# Side-chain swaps in a nanobody against a LuxR family transcriptional regulator

A histidine on one helix of the target, a LuxR family transcriptional regulator, lies amid the modelled binding site, with basic residues to one side and a largely nonpolar patch to the other. The binder is a nanobody, and both chains are numbered sequentially rather than by an antibody scheme. All structures and outcomes below are model predictions, untested by experiment.

Target sequence: MASITLSIADDHPIVLHSIKLVVERQPLLQLRHVCDSGRELLSALTREPTDLVLTDLTMPAQGGSYDGLALLRAVRAAAPRSRVIVLTAQSNVAMLTKAMQLGALALVGKSDPAKEIIRACMHVYAGATHHLSPAMRKNMEDDRSAHTRDCNLTQKELDVVRLTAMGLSLSEIAMQYRRSVSTVASQKSTAMRKLGVHSTADLIRYATENGLA

Starting nanobody: QVQLVESGGGLVQAGDSLRLSCAASGRTLLLNVMAWFRQAPGKEREFVAAIDLFVDDTYYADSVRGRFTISKDNAKNTVNLRMNSLKSEDTAIYYCAAVRFIDDDRLSDPSQYDYWGQGTQVTVSS

Co-folded model of the target and the binder:
């Protein structure tokens, strides 16, 4: 019988207990380490790495000074074959995006139904590399919409960004919208400044990564 | 590689019950979803029911909700469809399908499923 080994880490005993109850409902998952700190997690993984690691990002620094991103790096170093899932109450999309960039393969919100932990574990073990629970999907969707508004792009500037990312030249955009080429160039330049990008290649990358194209 | 074999089809009268089974073999570990689809002559394949094998959630088309029940038997590696209160419009070839990864909002899309059985005929006479 195949068994998928799991380590869990959270500094709240109620959360650890809830995870233990949920994991017991999936017979393929075998809970190996139950840790109440990042230090304990790293010690356990050094002795016996597991297939999956489910960890909170926001554990206190007492007695083992790990913030969430530093812990993620340390887990990747100590157990490079382990696949990491983040369980978090964090809604800051920049931090969540950074966690994915550092190697987290899934994000699960603490506000999601507890079964979403099982779904994430099984998907990641099956090969998923960018699993988002429903709360995390909504968070990312809401941020893309808010980021557009927070960047204060006008509709005309947004149109230029999208068409540039689709490969249209300034002349083609100008023709399509009946604007002068100089107007479109100004709109593109203003959009780039508002978005904090410094080249057309970076603009295209930004638009693609943030769902604007 | 996964092979799916349906059984349990047949001819029944309206109001009867019938139980379909889908036996999965091969590399069945980590199948995410198993589902039943059906196809009447001249119509597109339509979603009937699905079970998420990771968390045991079940899903049903509106036309069968309350009449059909999907369940799994881990010991036999099978998924069953119990069909109660059958109607003539339930007449179709019933297909078992499976997939290793699917988003939960795509369960009714047959193009998302990687493995299919050969089908079993269900005929409901009045």
């Amino acid at each position: 019988m195949a068994s998928i080994t799991l380590s869990i880490a959270d500094d709240h005993p109620i959360v650890l207990h809830s995870i233990k109850l949920v994991v017991e409902r999936q017979p393929l998952l075998q809970l190996r380490h139950v840790c109440d700190s990042g230090r304990e997690l790293l010690s356990a993984l050094t002795r016996e790495p597991t297939d999956l690691v489910l960890t909170d990002l926001t554990m206190p620094a007492q007695g083992g000074s790990y913030d969430g991103l530093a812990l993620l790096r340390a887990v990747r170093a100590a157990a490079p074959r382990s696949r990491v899932i983040v369980l978090t109450a964090q809604s800051n999309v920049a931090m969540l995006t950074k966690a994915m960039q550092l190697g987290a393969l899934a994000l699960v919100g603490k506000s999601d139904p507890a079964k979403e932990i099982i779904r994430a574990c099984m998907h990641v073990y099956a090969g998923a590399t960018h699993h988002l629970s429903p709360a995390m999907r909504k968070n990312m969707e809401d941020d893309r919409s808010a980021h557009t508004r927070d960047c204060n792009l006008t509709q005309k500037e947004l149109d230029v960004v999208r068409l540039t990312a689709m490969g249209l030249s300034l002349s083609e955009i100008a023709m399509q919208y009946r604007r002068s080429v100089s107007t479109v160039a100004s709109q593109k330049s203003t959009a780039m400044r508002k978005l904090g990008v410094h080249s057309t290649a970076d603009l295209i990358r930004y638009a693609t990564e943030n769902g604007l194209a | 590689q996964v092979q799916l074999v349906e059984s349990g089809g047949g001819l029944v009268q309206a109001g009867d019950s019938l139980r379909l089974s889908c036996a999965a073999s091969g590399r069945t570990l980590l199948l995410n979803v198993m589902a039943w689809f059906r196809q009447a002559p001249g119509k597109e394949r339509e979603f009937v029911a699905a079970i998420d094998l990771f968390v045991d959630d079940t899903y049903y088309a509106d036309s069968v909700r309350g009449r059909f029940t999907i369940s799994k038997d881990n010991a036999k590696n099978t998924v069953n469809l119990r069909m109660n209160s059958l109607k003539s419009e339930d007449t179709a070839i019933y297909y078992c399908a499976a997939v290793r990864f699917i988003d939960d909002d795509r369960l009714s899309d047959p193009s998302q499923y990687d493995y299919w059985g050969q089908g079993t005929q269900v005929t409901v006479s009045s």

The histidine is H123, and all three of the nanobody's CDR loops reach it. Each mutant is made from the running best, initially the starting design, and compared with it.

## N32->V

Binder N32, in CDR1, hydrogen-bonds to target H123. With valine in its place, predicted affinity decreases. The mutant has no reliable modelled pose, but valine's side chain cannot form a hydrogen bond, which is a likely cause.

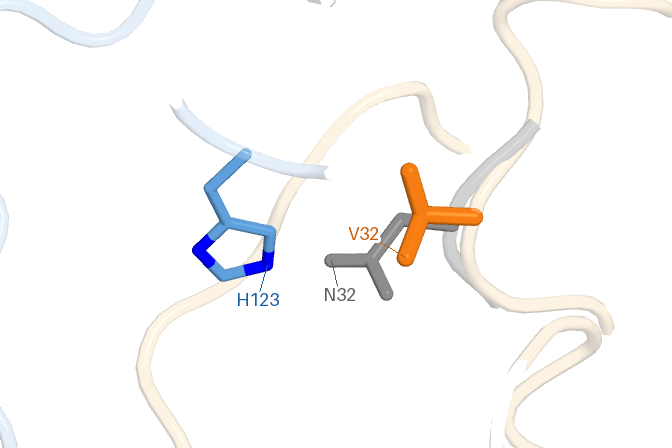
N32->V beside target H123, with the mutant laid onto the earlier pose, the old side chain gray, the new one orange and the target blue. These views use one predicted model apiece and draw its polar contacts as dashes; some don't hold up in repeat predictions, and the text doesn't count them.

## L30->V

L30, also in CDR1, rests against target Y125 and A126. Shortening it to valine decreases predicted affinity and leaves the binder's placement uncertain. Valine may simply fall short of this nonpolar patch.

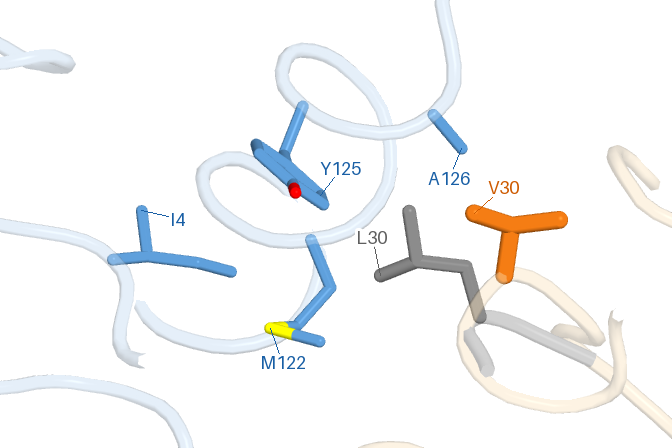
L30->V with target I4, M122, Y125 and A126.

## F54->L

In CDR2, F54 lies against target M122 and H123 and makes a backbone hydrogen bond to Q26. Predicted affinity decreases sharply with leucine. No dependable pose emerges, though the result suggests that greasiness alone cannot replace a flat ring.

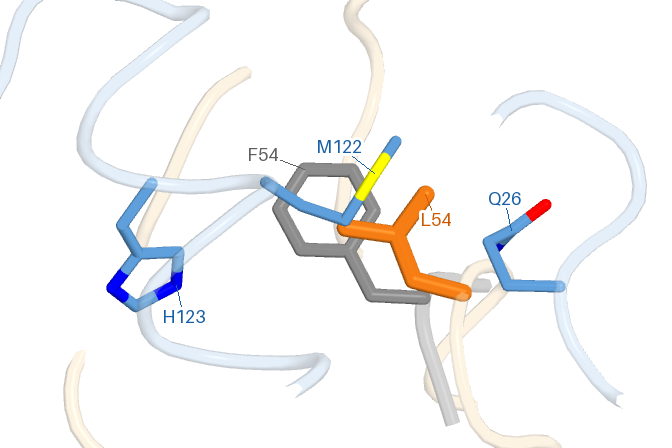
F54->L laid onto the earlier pose, with target Q26, M122 and H123.

## L30->W

Tryptophan replaces the leucine that touches target Y125 and A126. The decrease in predicted affinity is large, and the complex is poorly defined. Since both smaller and larger residues fare worse, the patch probably suits leucine's size and shape.

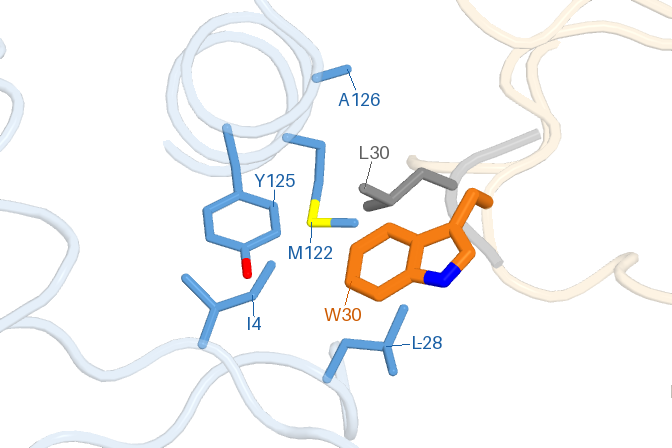
L30->W with target I4, L28, M122, Y125 and A126.

## F54->E

This swap puts an acid where the binder's ring meets target M122 and H123. Predicted affinity decreases steeply, with no convincing pose. Besides removing the ring, glutamate would bring a charge against methionine, where shedding its water is probably costly.

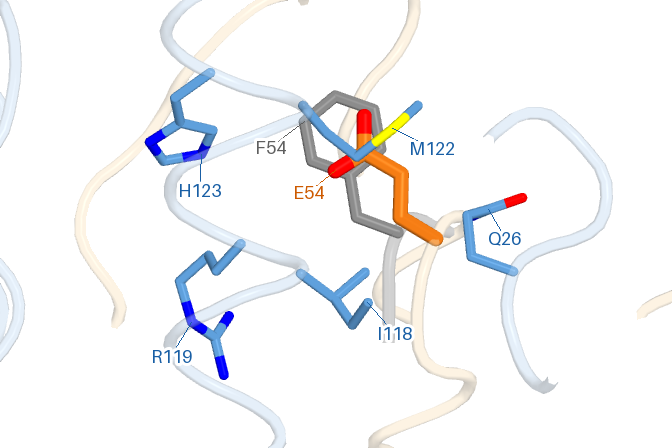
F54->E with target Q26, I118, R119, M122 and H123.

## I102->V

I102, in CDR3, only grazes target H123. Trimming it to valine decreases predicted affinity, and the binder's position becomes uncertain. So marginal a contact does not explain the loss.

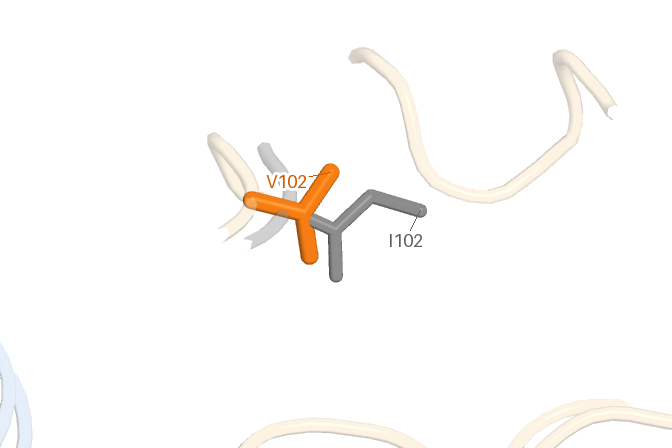
I102->V, with no target residue near enough to draw.

## I102->L

Leucine rearranges the atoms of the same isoleucine at the edge of target H123. Predicted affinity is essentially unchanged. L102 makes no consistent target contact, and binder D104 loses its salt bridge to target R137. Side-chain bulk here may matter more to the loop than to the interface.

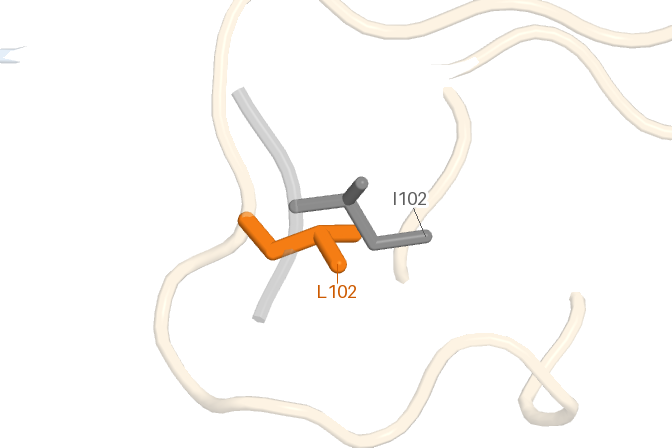
I102->L, with no target residue within drawing range.

## N32->Q

Glutamine lengthens the binder amide that hydrogen-bonds to target H123. Predicted affinity holds about steady. Q32 keeps the bond and also leans on the histidine, which, taken with the valine result, suggests that the polar group matters more than its exact reach. The running best keeps N32.

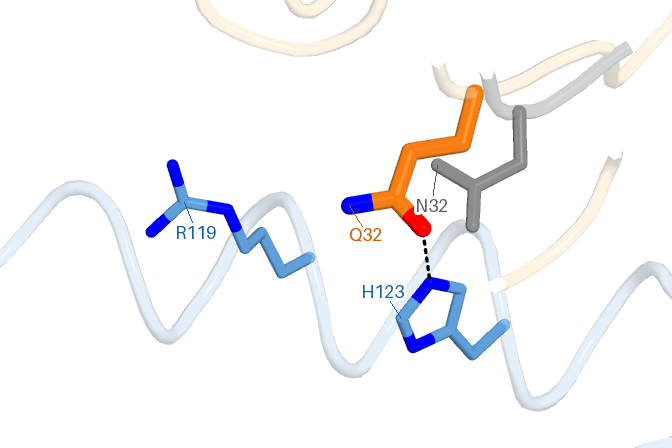
N32->Q with target R119 and H123.

## F54->I

Isoleucine takes the place of the ring lying on target M122 and H123. The mutant shows a large decrease in predicted affinity and cannot be placed reliably. Leucine, glutamate and isoleucine all lack an aromatic face, the simplest explanation for their shared outcome.

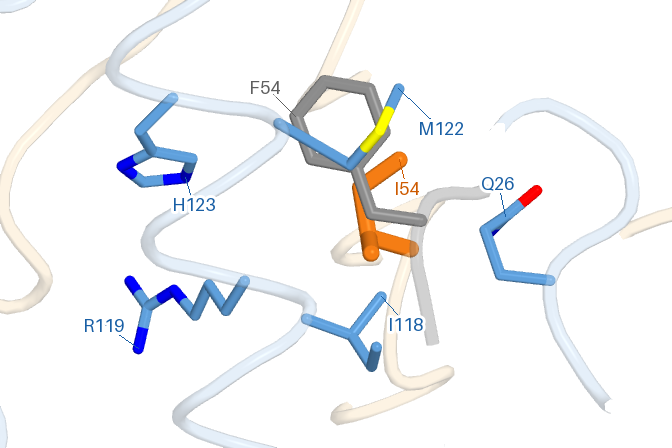
F54->I with target Q26, I118, R119, M122 and H123.

## D52->K

D52, in CDR2, forms a salt bridge with target R119. Reversing its charge decreases predicted affinity greatly. The pose is unresolved, but lysine would plausibly be repelled by the arginine. The starting design remains the running best.

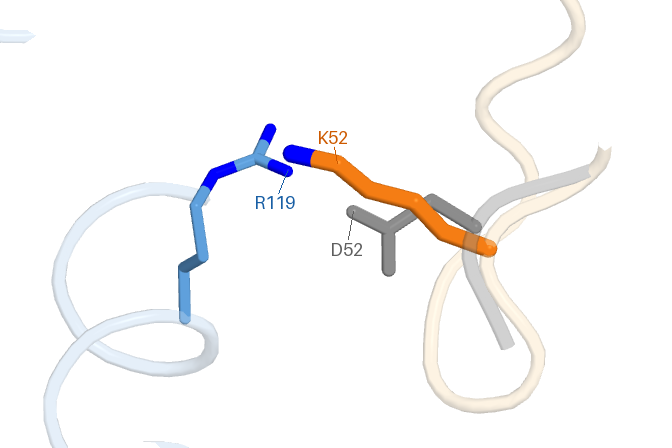
D52->K laid onto the earlier pose, with target R119.

## D104->Y

D104, in CDR3, pairs with target R137 through a salt bridge. With tyrosine here, predicted affinity increases. Y104 lies against target R119 and hydrogen-bonds to it, and binder Y59 gains a hydrogen bond to the same arginine. Engaging R119 with both a ring and polar groups apparently outweighs the lost ion pair. This mutant becomes the running best.

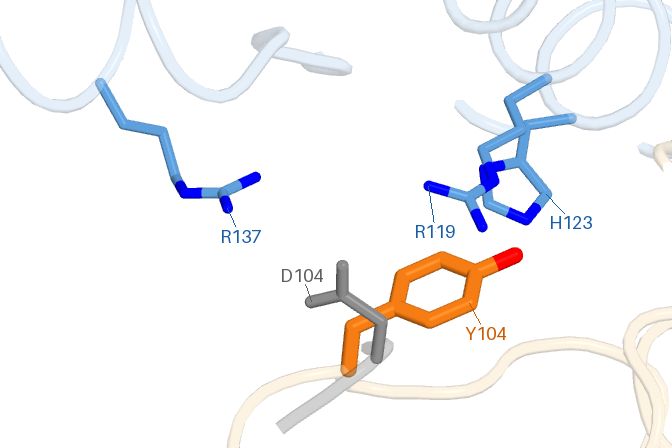
D104->Y with target R119, H123 and R137.

## Q112->E

Q112, late in CDR3, has no persistent contact with the target. Glutamate leaves predicted affinity about where it was. E112 is modelled touching and hydrogen-bonding to target T154, with a backbone hydrogen bond to K156. These contacts lie outside the main site and bring no evident benefit, and the swap is not kept.

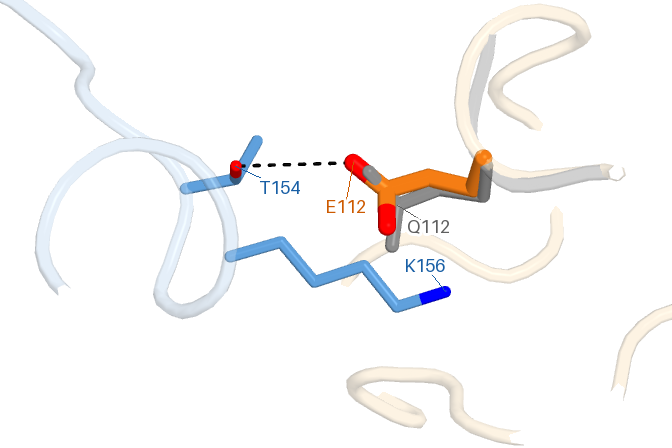
Q112->E with target T154 and K156, the old binder laid onto the new pose.

## D52->W

Tryptophan replaces the binder aspartate that bridges to target R119. Predicted affinity increases markedly. W52 lies against both R119 and H123, and the pose shifts. Binder N32 trades its hydrogen bond to H123 for one to the backbone of M122, against which it now also rests. Binder F54 leaves H123 and gains target L28, while binder L30 loses A126.

A broad indole can stack with arginine and histidine, which probably accounts for the gain, although the shift may contribute. The salt bridge is evidently dispensable, so lysine's poor showing more likely reflects its positive charge. W52 joins Y104 in the running best.

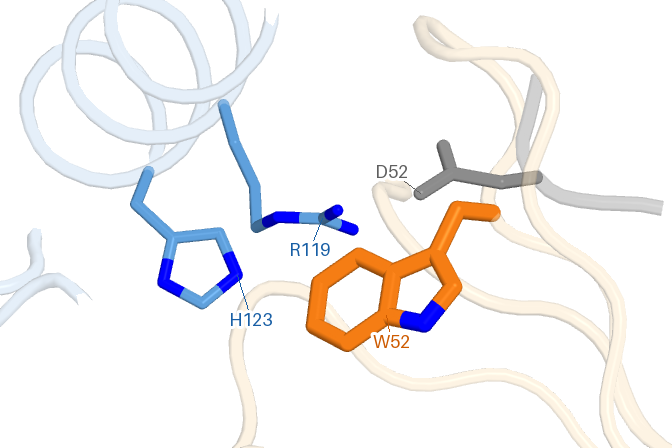
D52->W with target R119 and H123.

## F101->T

F101, in CDR3, covers target H123, A126, G127 and A128. Substituting threonine increases predicted affinity. T101 touches the same residues, binder I102 gains a backbone hydrogen bond to H123, and L30 returns to A126, though binder D103 loses its contact and salt bridge with R137. The smaller side chain may let the loop settle closer to the end of the helix. T101 is carried forward with W52 and Y104.

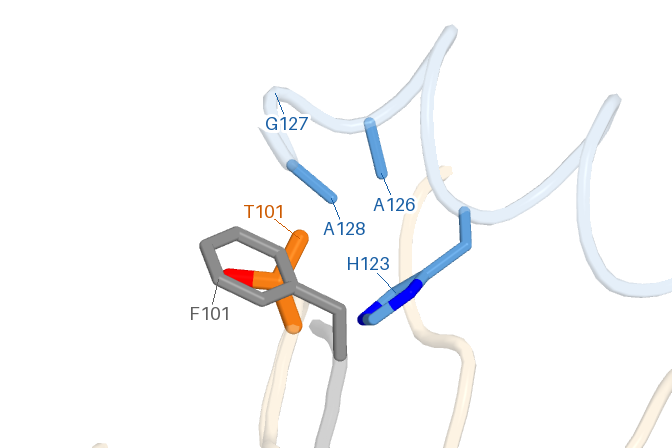
F101->T with target H123, A126, G127 and A128.

## V55->D

V55, in CDR2, sits against target K115, I118 and R119. Aspartate brings a large decrease in predicted affinity. D55 still touches K115 and forms a salt bridge with R119, but loses I118. Elsewhere, the binder's F54 backbone bond to Q26 and D103 bridge to R137 return, and binder D57 no longer sits near the like-charged E116. However, binder R100 loses a hydrogen bond to the A126 backbone, and T101 leaves G127. The added ion pairs seem unable to repay the loss of nonpolar contact with I118.

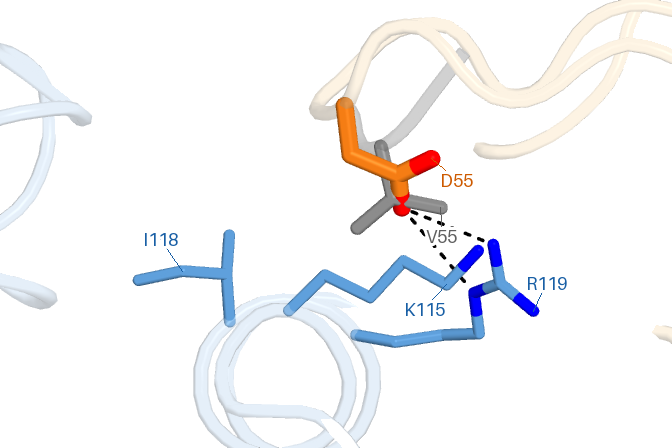
V55->D with target K115, I118 and R119.

## V55->R

Arginine replaces the same valine amid target K115, I118 and R119. Predicted affinity decreases substantially, and no trustworthy pose is found. Crowding and repulsion are both plausible, and the poor result with either charge suggests that this spot favors a compact nonpolar residue.

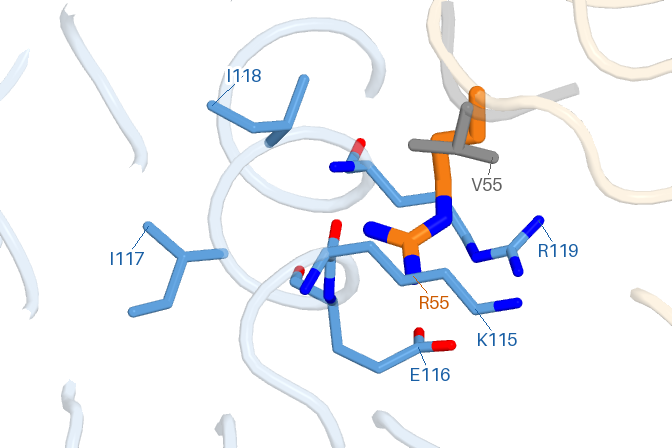
V55->R laid onto the earlier pose, with target K115, E116, I117, I118 and R119.

## The resulting design

The best design overall is D52->W/F101->T/D104->Y. Its predicted affinity is far higher than that of the starting nanobody, and its interface is modelled with confidence.

Final sequence: QVQLVESGGGLVQAGDSLRLSCAASGRTLLLNVMAWFRQAPGKEREFVAAIWLFVDDTYYADSVRGRFTISKDNAKNTVNLRMNSLKSEDTAIYYCAAVRTIDYDRLSDPSQYDYWGQGTQVTVSS

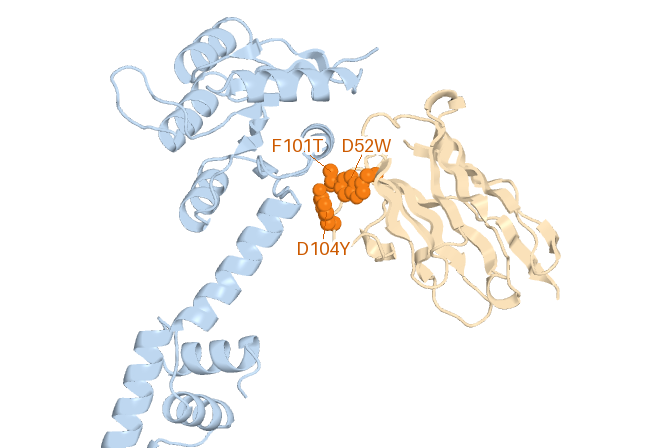
The whole final complex, with the target pale blue, the binder pale orange and the side chains that differ from the start as orange spheres.

## What the target wants from a binder

The predictions favor aromatic side chains around target R119 and H123. Binder W52 spans the two, while Y104 hydrogen-bonds to E116 and R119 and rests on R119, P134 and R137. Both outperform aspartates that formed salt bridges. Binder D57 still bridges to K115 and R119, but lies near E116 and was never varied.

On the nonpolar surface, the predictions favor keeping binder F54 against target L28 and M122, L30 against Y125 and A126, and V55 against I118. Position 32 appears to need a hydrogen-bonding group such as an amide, and at position 101 a small threonine suits the stretch from A126 to A128 better than phenylalanine.

The swaps to avoid, by these predictions, are lysine at binder position 52, either charge at 55, loss of the ring at 54, resizing at 30, and valine at 32 or 102. A new salt bridge or hydrogen bond does not by itself raise predicted affinity, and close fit along the target helix appears to count for more.